# Fitting an antibody to a carboxymuconolactone decarboxylase family protein

How can an antibody cover oily side chains while accommodating the charges around them? This site, on a carboxymuconolactone decarboxylase family protein from the Terrabacteria group, mixes aromatic rings and prolines with acidic and basic residues, spread over helices and loops. All structures and binding outcomes here are computed, and none has been measured.

Target sequence: MEFEFTREEMKQATPALAEYNQNVLWDEMWERPGLSKRDRSLITLAYVISVGRPGPIEFHIPFGLHNGLTKEEISEVITHMAFYAGFPAASNASIIAADVLGEE

Starting antibody Fv: VH: EVQLVESGGGLVKPGGSLRLSCAASGFTVDESTMHWVRQAPGKGLEWVSSIAIFGAGTYYADSVKGRFTISRDNSGNSLFLQMNSLRVEDTAVYYCAREAYVYNGFDYYPTNFNWGQGTLVTVSS VL: QSVLTQTPSASGTPGQRVTISCSGSRSNIDADFDYWFQQFPGAAPQLLIYRGTNRASGVPARFSGSKSDTSASLAISGLRSEDEAHYYCAAKLKRTKKRVFGGGTKVTVL

This is the structural model for those sequences.
């Protein structure tokens, strides 16, 4: 995975956080065998939909596809989360999904 | 050192087809938003098409929708533009471009935009 | 329908400050103005500013960007002859995620 997960400003202001983000979250936690990357994406999508920040949702929808989720499954996750995180959170995620997944 | 090298340009008659290629190095194409941008002689920049990270979606300018298809080959680290039903107004230098994103767990945003040197497409009878 | 408008030209003498503007055609244009590019004759564009205000690596501090919901500006302070080029703004339309460019501004150093 060659995606950039840490800004230079993070490395300077909070070096331990930047190390944990790269070396533990991405290089270790996402690589643990106890759950597949697909299952980790499902859990992470439920979390980011509940929080409602656009950036994490915009990233984790395509990353979920990369990890083996289908567009249909992402739609089901968003629908499911309406009943746990609320309809405003699910509606926010739905609009972001429409933008990120495009027509093709 | 990010590099983008376009190829496949040339002279073609109206109604014809061309396939442009962009060979990338110094980054993984699947992990960037990739673009085709064209510039007609003596004119400004015009966005043509994009493909999102991990192949999530493709996007086209109205002027090319239905005629052009953007794609990538992750094993060859390459971007393509299939151009069909070419018109004289499609004459331009075509640039491959890479838009780099950062995701820090909180924000997801672009931090860089790299250009190739372009390949000339001329559509004339 | 969105249209980005740039002034077609700007000029100054060495040492002066030149400001280039880029705006949407209507006040309700919902666009994220994010990039400024510099293009010398016969060359590909090069990134100057990303996220509206951040200088790309290697770009001198005399280049600065600013933006609002409806417009973006590029300022060149301490103008030099090497700054003579075409400058393009770019935005992403929030609703469609389509990329749009301004028409370009030719900066001339007198």
């Amino acid at each position: 995975m060659e995606f950039e997960f840490t800004r230079e400003e993070m490395k300077q202001a909070t070096p331990a956080l930047a190390e944990y983000n790269q070396n533990v979250l991405w290089d270790e936690m996402w690589e643990r065998p106890g759950l597949s990357k697909r299952d980790r994406s499902l859990i992470t999508l439920a979390y980011v939909i509940s929080v409602g920040r656009p950036g994490p949702i915009e990233f984790h929808i395509p990353f979920g596809l990369h990890n083996g989720l289908t567009k249909e499954e992402i739609s089901e996750v968003i629908t499911h989360m309406a009943f746990y995180a609320g309809f405003p959170a699910a509606s926010n995620a739905s609009i972001i999904a429409a933008d990120v997944l495009g027509e093709e | 050192e990010v590099q983008l090298v376009e190829s496949g340009g040339g002279l073609v008659k109206p109604g014809g087809s061309l396939r442009l290629s962009c060979a990338a190095s110094g980054f993984t194409v699947d992990e960037s938003t990739m673009h085709w941008v064209r510039q007609a002689p003596g004119k400004g920049l015009e966005w043509v098409s994009s493909i999102a990270i991990f192949g999530a979606g493709t996007y086209y300018a109205d002027s090319v929708k239905g005629r052009f298809t953007i794609s990538r080959d992750n094993s060859g680290n390459s971007l393509f533009l299939q151009m069909n039903s070419l018109r004289v107004e499609d004459t331009a230098v075509y640039y491959c471009a890479r838009e780099a994103y950062v995701y820090n767990g909180f924000d997801y945003y672009p931090t860089n935009f790299n250009w190739g040197q372009g390949t000339l497409v001329t559509v004339s009878s | 329908q969105s249209v980005l408008t740039q002034t077609p030209s700007a000029s100054g003498t060495p040492g002066q400050r030149v400001t280039i503007s880029c705006s949407g055609s209507r006040s309700n244009i919902d666009a994220d103005f994010d990039y400024w590019f510099q293009q010398f004759p016969g060359a590909a564009p090069q990134l100057l500013i990303y996220r509206g205000t951040n200088r790309a690596s290697g770009v001198p501090a005399r280049f600065s960007g600013s933006k609002s919901d409806t417009s973006a500006s590029l300022a060149i302070s301490g103008l030099r002859s090497e700054d003579e080029a075409h400058y393009y703004c770019a935005a992403k339309l929030k609703r469609t995620k389509k990329r749009v460019f301004g028409g370009g501004t030719k900066v001339t150093v007198l």

Numbering runs sequentially along each chain, and antibody residues carry the prefix VH or VL. Each variant is built on and compared with the reference, the best design so far.

## CDR-H3 and the target's aromatic patch

What does VH Y108L do, given that the tyrosine lies against target F3, G55, E58 and F59? The modelled interaction gets stronger, and this variant becomes the reference. The leucine packs on target F59, VH F54 now reaches that ring too, and VH D30 gains a hydrogen bond to target H66. Some polar contacts disappear, including the bond from VH Y103 to target H60. The smaller side chain may let neighbouring loops settle more closely.

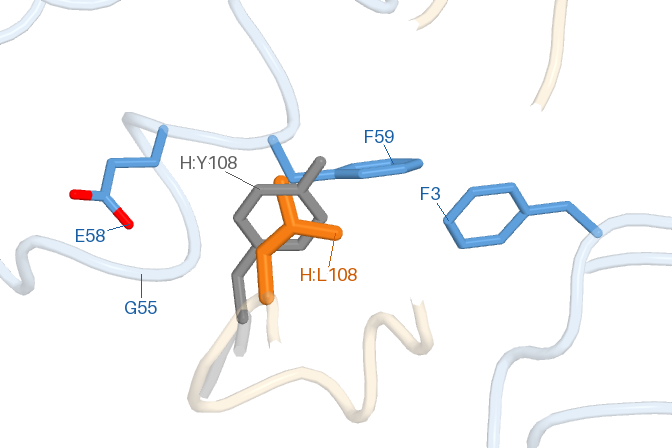
VH Y108L near target F3, G55, E58 and F59, with the old side chain gray, the new one orange and target residues blue. Dashes in these pictures mark polar contacts in a single prediction; the text goes by what most predictions agree on, which may be fewer bonds.

How does VH Y103K+F106E fare? VH Y103 touches target F3, F5, W26, P56, F59 and H60 and forms a backbone hydrogen bond with E4, while VH F106 rests on target R53. The pair is predicted to be severely damaging, and no reliable binding arrangement emerges. Placing a charge among aromatic rings is a plausible cause, although either mutation could contribute.

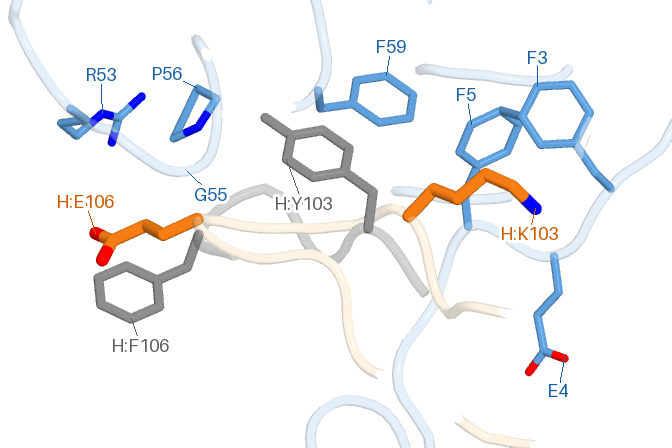
VH Y103K+F106E with target F3, E4, F5, R53, G55, P56 and F59.

## CDR-H2 and neighbouring loops

What about VH T58I+F106W, where the threonine shares a backbone hydrogen bond with target E104 and the phenylalanine contacts target R53? This variant is superior by the score and is carried forward. The isoleucine only grazes target E103. The tryptophan packs on R53 and hydrogen-bonds to it through its backbone, while VH D107 regains a salt bridge to that arginine. A broad indole suits arginine's flat, charged group, but the gain belongs to the pair.

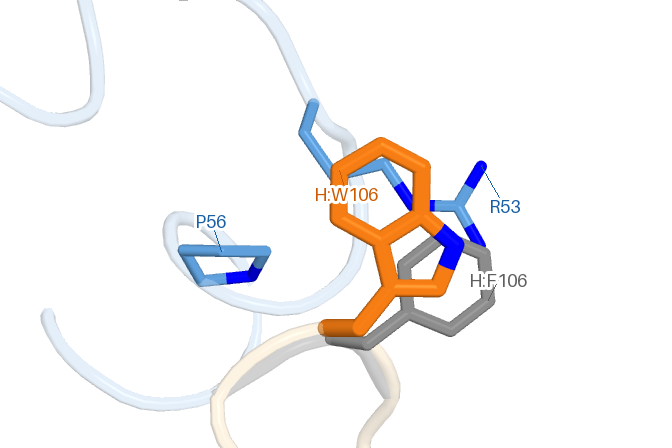
VH F106W beside target R53 and P56.

Does it matter if VH Y59F accompanies VL T96N? The tyrosine sits on target G102, and the threonine has no lasting target contact. Together the mutations are expected to help, and both enter the reference. VH F59 still covers G102 and VL N96 stays clear of the target, so the contacts do not explain the gain.

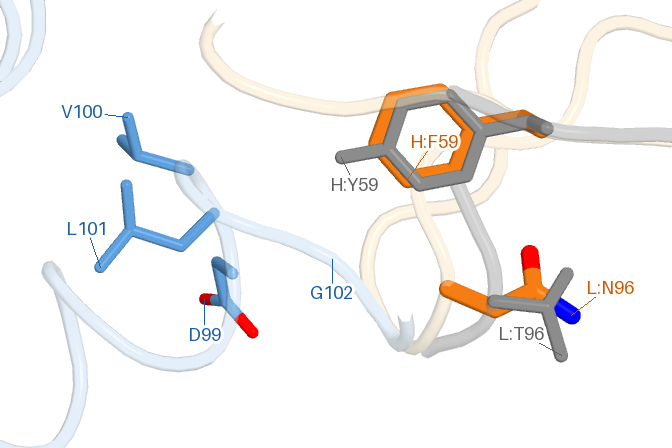
VH Y59F and VL T96N with target D99, V100, L101 and G102.

What follows from VH I53L+D107E, which alters one residue packed on target P62 and another salt-bridged to target R53? The modelled interaction gets weaker, so the reference stays. The leucine moves to target F3, the glutamate merely brushes target G55, and VH W106 loses its backbone bond to R53. Both substitutions preserve chemical character, suggesting that shape or reach matters at one or both positions.

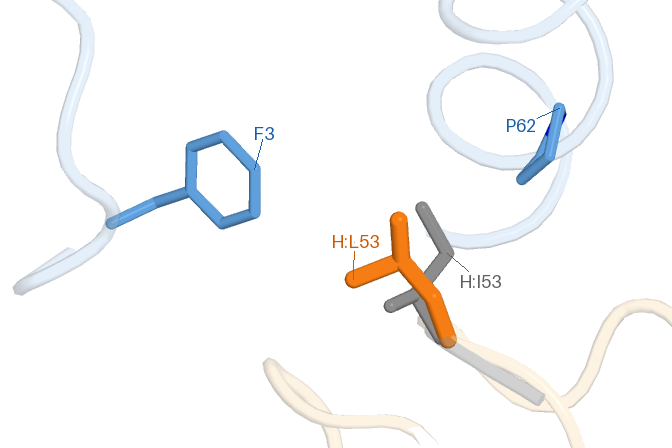
VH I53L near target F3 and P62.

## The CDR3 loops of both chains

How does the interface respond to VH G105R+Y109K? The glycine is in faint contact with target P56, and the tyrosine packs on and hydrogen-bonds to target R7. The combination is expected to hurt badly, and the complex cannot be modelled with confidence. Lysine might repel R7, and replacing glycine might strain the loop.

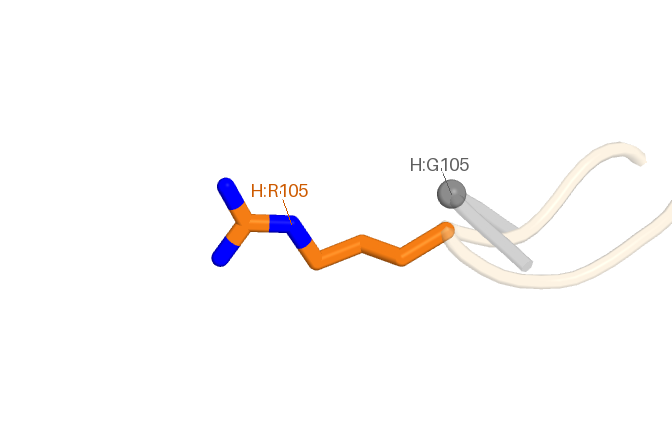
VH G105R laid onto the reference's pose, with no target residue near enough to draw.

What is the effect of VL K94H, at a lysine that just reaches target D99? It is predicted to be tolerated, with essentially no change, and is not adopted. The histidine makes no consistent target contact, so the lysine's marginal one probably contributes little.

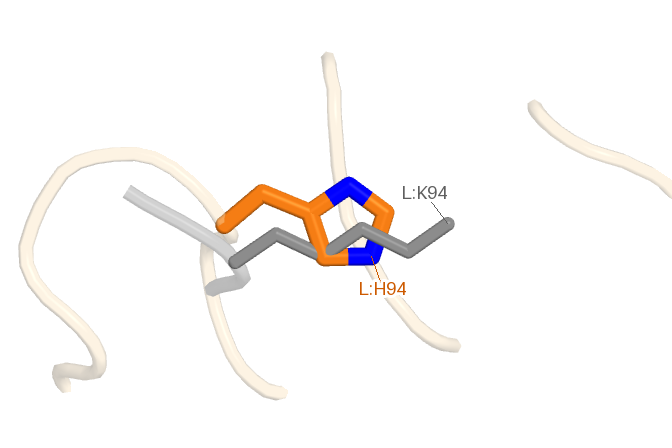
VL K94H, with no target residue near enough to draw.

Where does VH Y101V+T111E lead, when the tyrosine leans on target F3 and the threonine skims target E4? The variant is inferior by the score and is set aside. Valine still meets F3, as VH I53 now does, while the glutamate finds no stable partner. Valine may replace the ring poorly, or the added acid may be unwelcome near E4.

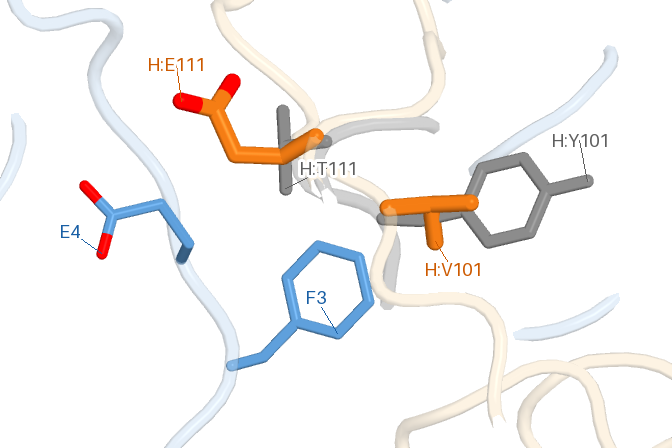
VH Y101V+T111E with target F3 and E4.

What happens with VH Y103Q+Y109R, which replaces the tyrosine in the target's aromatic patch and the one bonded to target R7? The modelled interaction gets much weaker. Glutamine keeps the backbone bond to target E4 but packs only on F3 and F59. The arginine brings its positive charge close to R7. Reduced packing and repulsion probably both count against the pair.

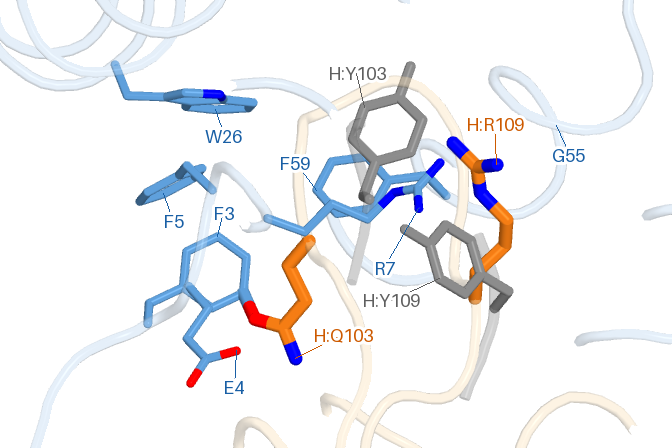
VH Y103Q+Y109R with target F3, E4, F5, R7, W26, G55 and F59.

## The target's C-terminal tail

How does VH F59D compare, putting an acid where the ring covers target G102? The predicted interaction is about as strong as before, and the reference keeps phenylalanine. The aspartate hydrogen-bonds to the backbone of target E103 but also approaches its negative charge, while VL K98 gains a salt bridge to E103. These gains and costs may roughly cancel.

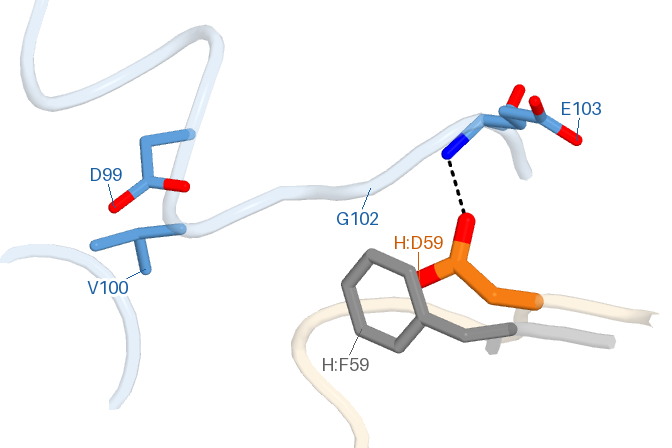
VH F59D near target D99, V100, G102 and E103.

## Around target F3 and F59

What does VH Y101I do by itself to the tyrosine's contact with target F3? It is predicted to be highly damaging. Isoleucine still packs on F3, and VH I53 again joins it, so the contacts alone do not account for the drop. Valine and isoleucine both branch close to the backbone, and perhaps neither supports the loop as the flat ring does.

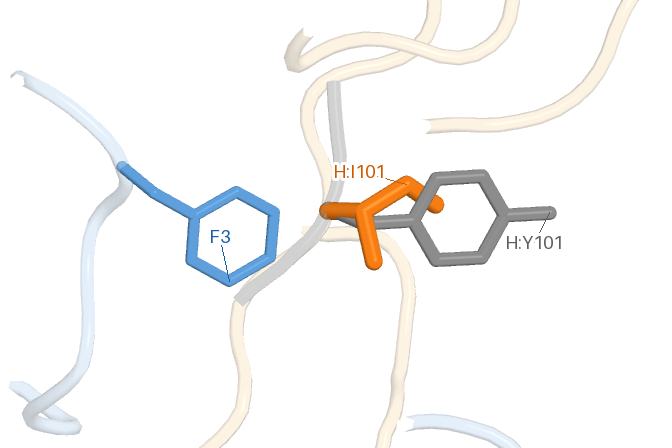
VH Y101I beside target F3.

And VH Y103R+G105E, replacing the tyrosine among the target's rings and the glycine at the edge of target P56? This variant is far inferior by the score. Arginine retains target F3, W26, F59 and the backbone bond to E4, but loses F5, P56 and H60. The glutamate hardly reaches target L25. Incomplete packing, a partly buried charge and lost glycine flexibility are all possible causes.

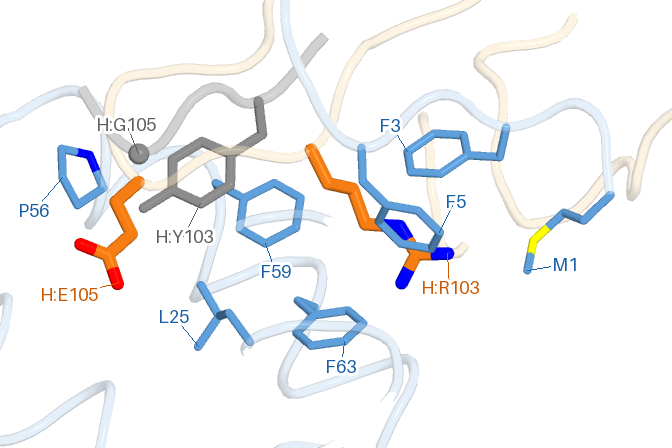
VH Y103R+G105E with target M1, F3, F5, L25, P56, F59 and F63.

What comes of VH I53L+L108N, where the isoleucine contacts target P62 and the leucine contacts target E58 and F59? The modelled interaction weakens sharply. VH L53 scarcely meets P62, the asparagine packs only on F59, and VH W106 and D107 lose their hydrogen bond and salt bridge to target R53. A polar amide probably suits F59 poorly, though VH I53L also appears in an earlier weakened variant.

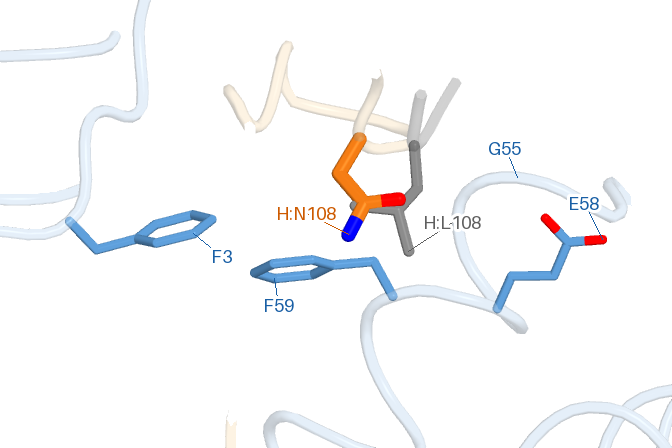
VH L108N near target F3, G55, E58 and F59.

How does VH Y103P alone affect the tyrosine's packing in the aromatic patch and its backbone bond to target E4? It is expected to hurt greatly. Proline touches target F3, F5 and F59 but loses W26, P56, H60 and the E4 bond. Its short ring and missing backbone NH could each explain this, and the single mutation shows that the position itself matters.

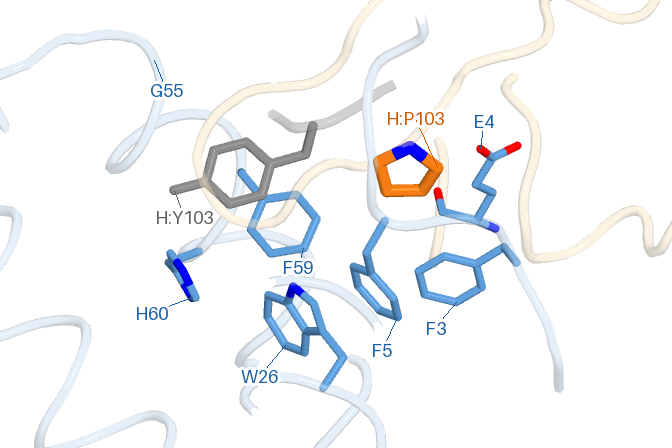
VH Y103P with target F3, E4, F5, W26, G55, F59 and H60.

What results from VH G57W+Y103S, combining a glycine that skirts target V100 and L101 with that same well-surrounded tyrosine? Predicted binding is far weaker, with no dependable placement on the target. Serine would leave the aromatic patch largely unfilled, and tryptophan may crowd CDR-H2, but their effects cannot be separated.

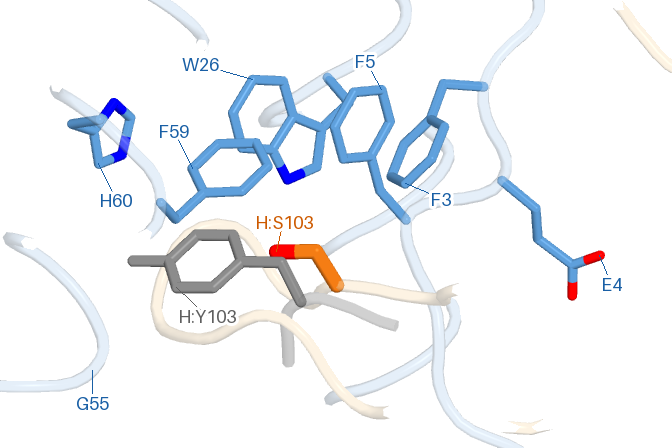
VH Y103S with target F3, E4, F5, W26, G55, F59 and H60.

## The interface as a whole

The best design carries VH T58I+Y59F+F106W+Y108L and VL T96N. It is far superior to the start by the score, and its interface is modelled with confidence.

Final sequence: VH: EVQLVESGGGLVKPGGSLRLSCAASGFTVDESTMHWVRQAPGKGLEWVSSIAIFGAGIFYADSVKGRFTISRDNSGNSLFLQMNSLRVEDTAVYYCAREAYVYNGWDLYPTNFNWGQGTLVTVSS VL: QSVLTQTPSASGTPGQRVTISCSGSRSNIDADFDYWFQQFPGAAPQLLIYRGTNRASGVPARFSGSKSDTSASLAISGLRSEDEAHYYCAAKLKRNKKRVFGGGTKVTVL

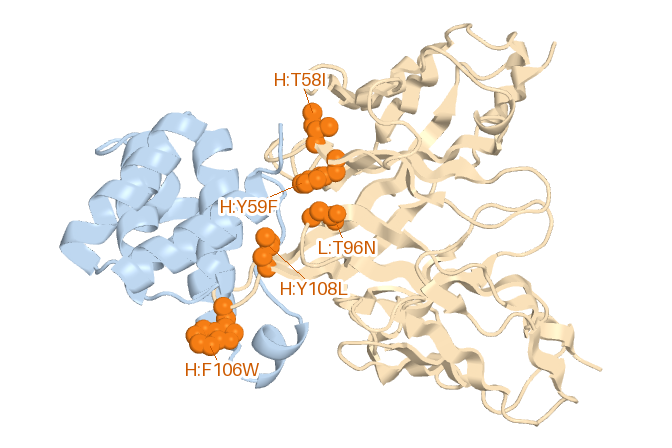
The final complex, with the target pale blue, the antibody pale orange and side chains that differ from the start as orange spheres.

What does this target want? The predictions favor aromatic side chains around target F3 and F59. VH Y103 fills that patch and pairs with the target's backbone at E4, VH Y101 meets F3, and VH F54 spans both rings and the helix bearing P62. At VH 108, a compact hydrophobic leucine is preferred to tyrosine.

Around this core, the favored design places VH W106 and D107 against target R53, VH Y109 against R7, and VH I53 against P62, although these positions are tested only in combinations. VH 59 and VL 94 appear more forgiving.

The predictions argue against small or charged replacements for VH Y103 and branched aliphatic residues at VH 101. Less certainly, they disfavor positive charge facing target R7, a polar residue at VH 108, and larger residues in place of VH G105.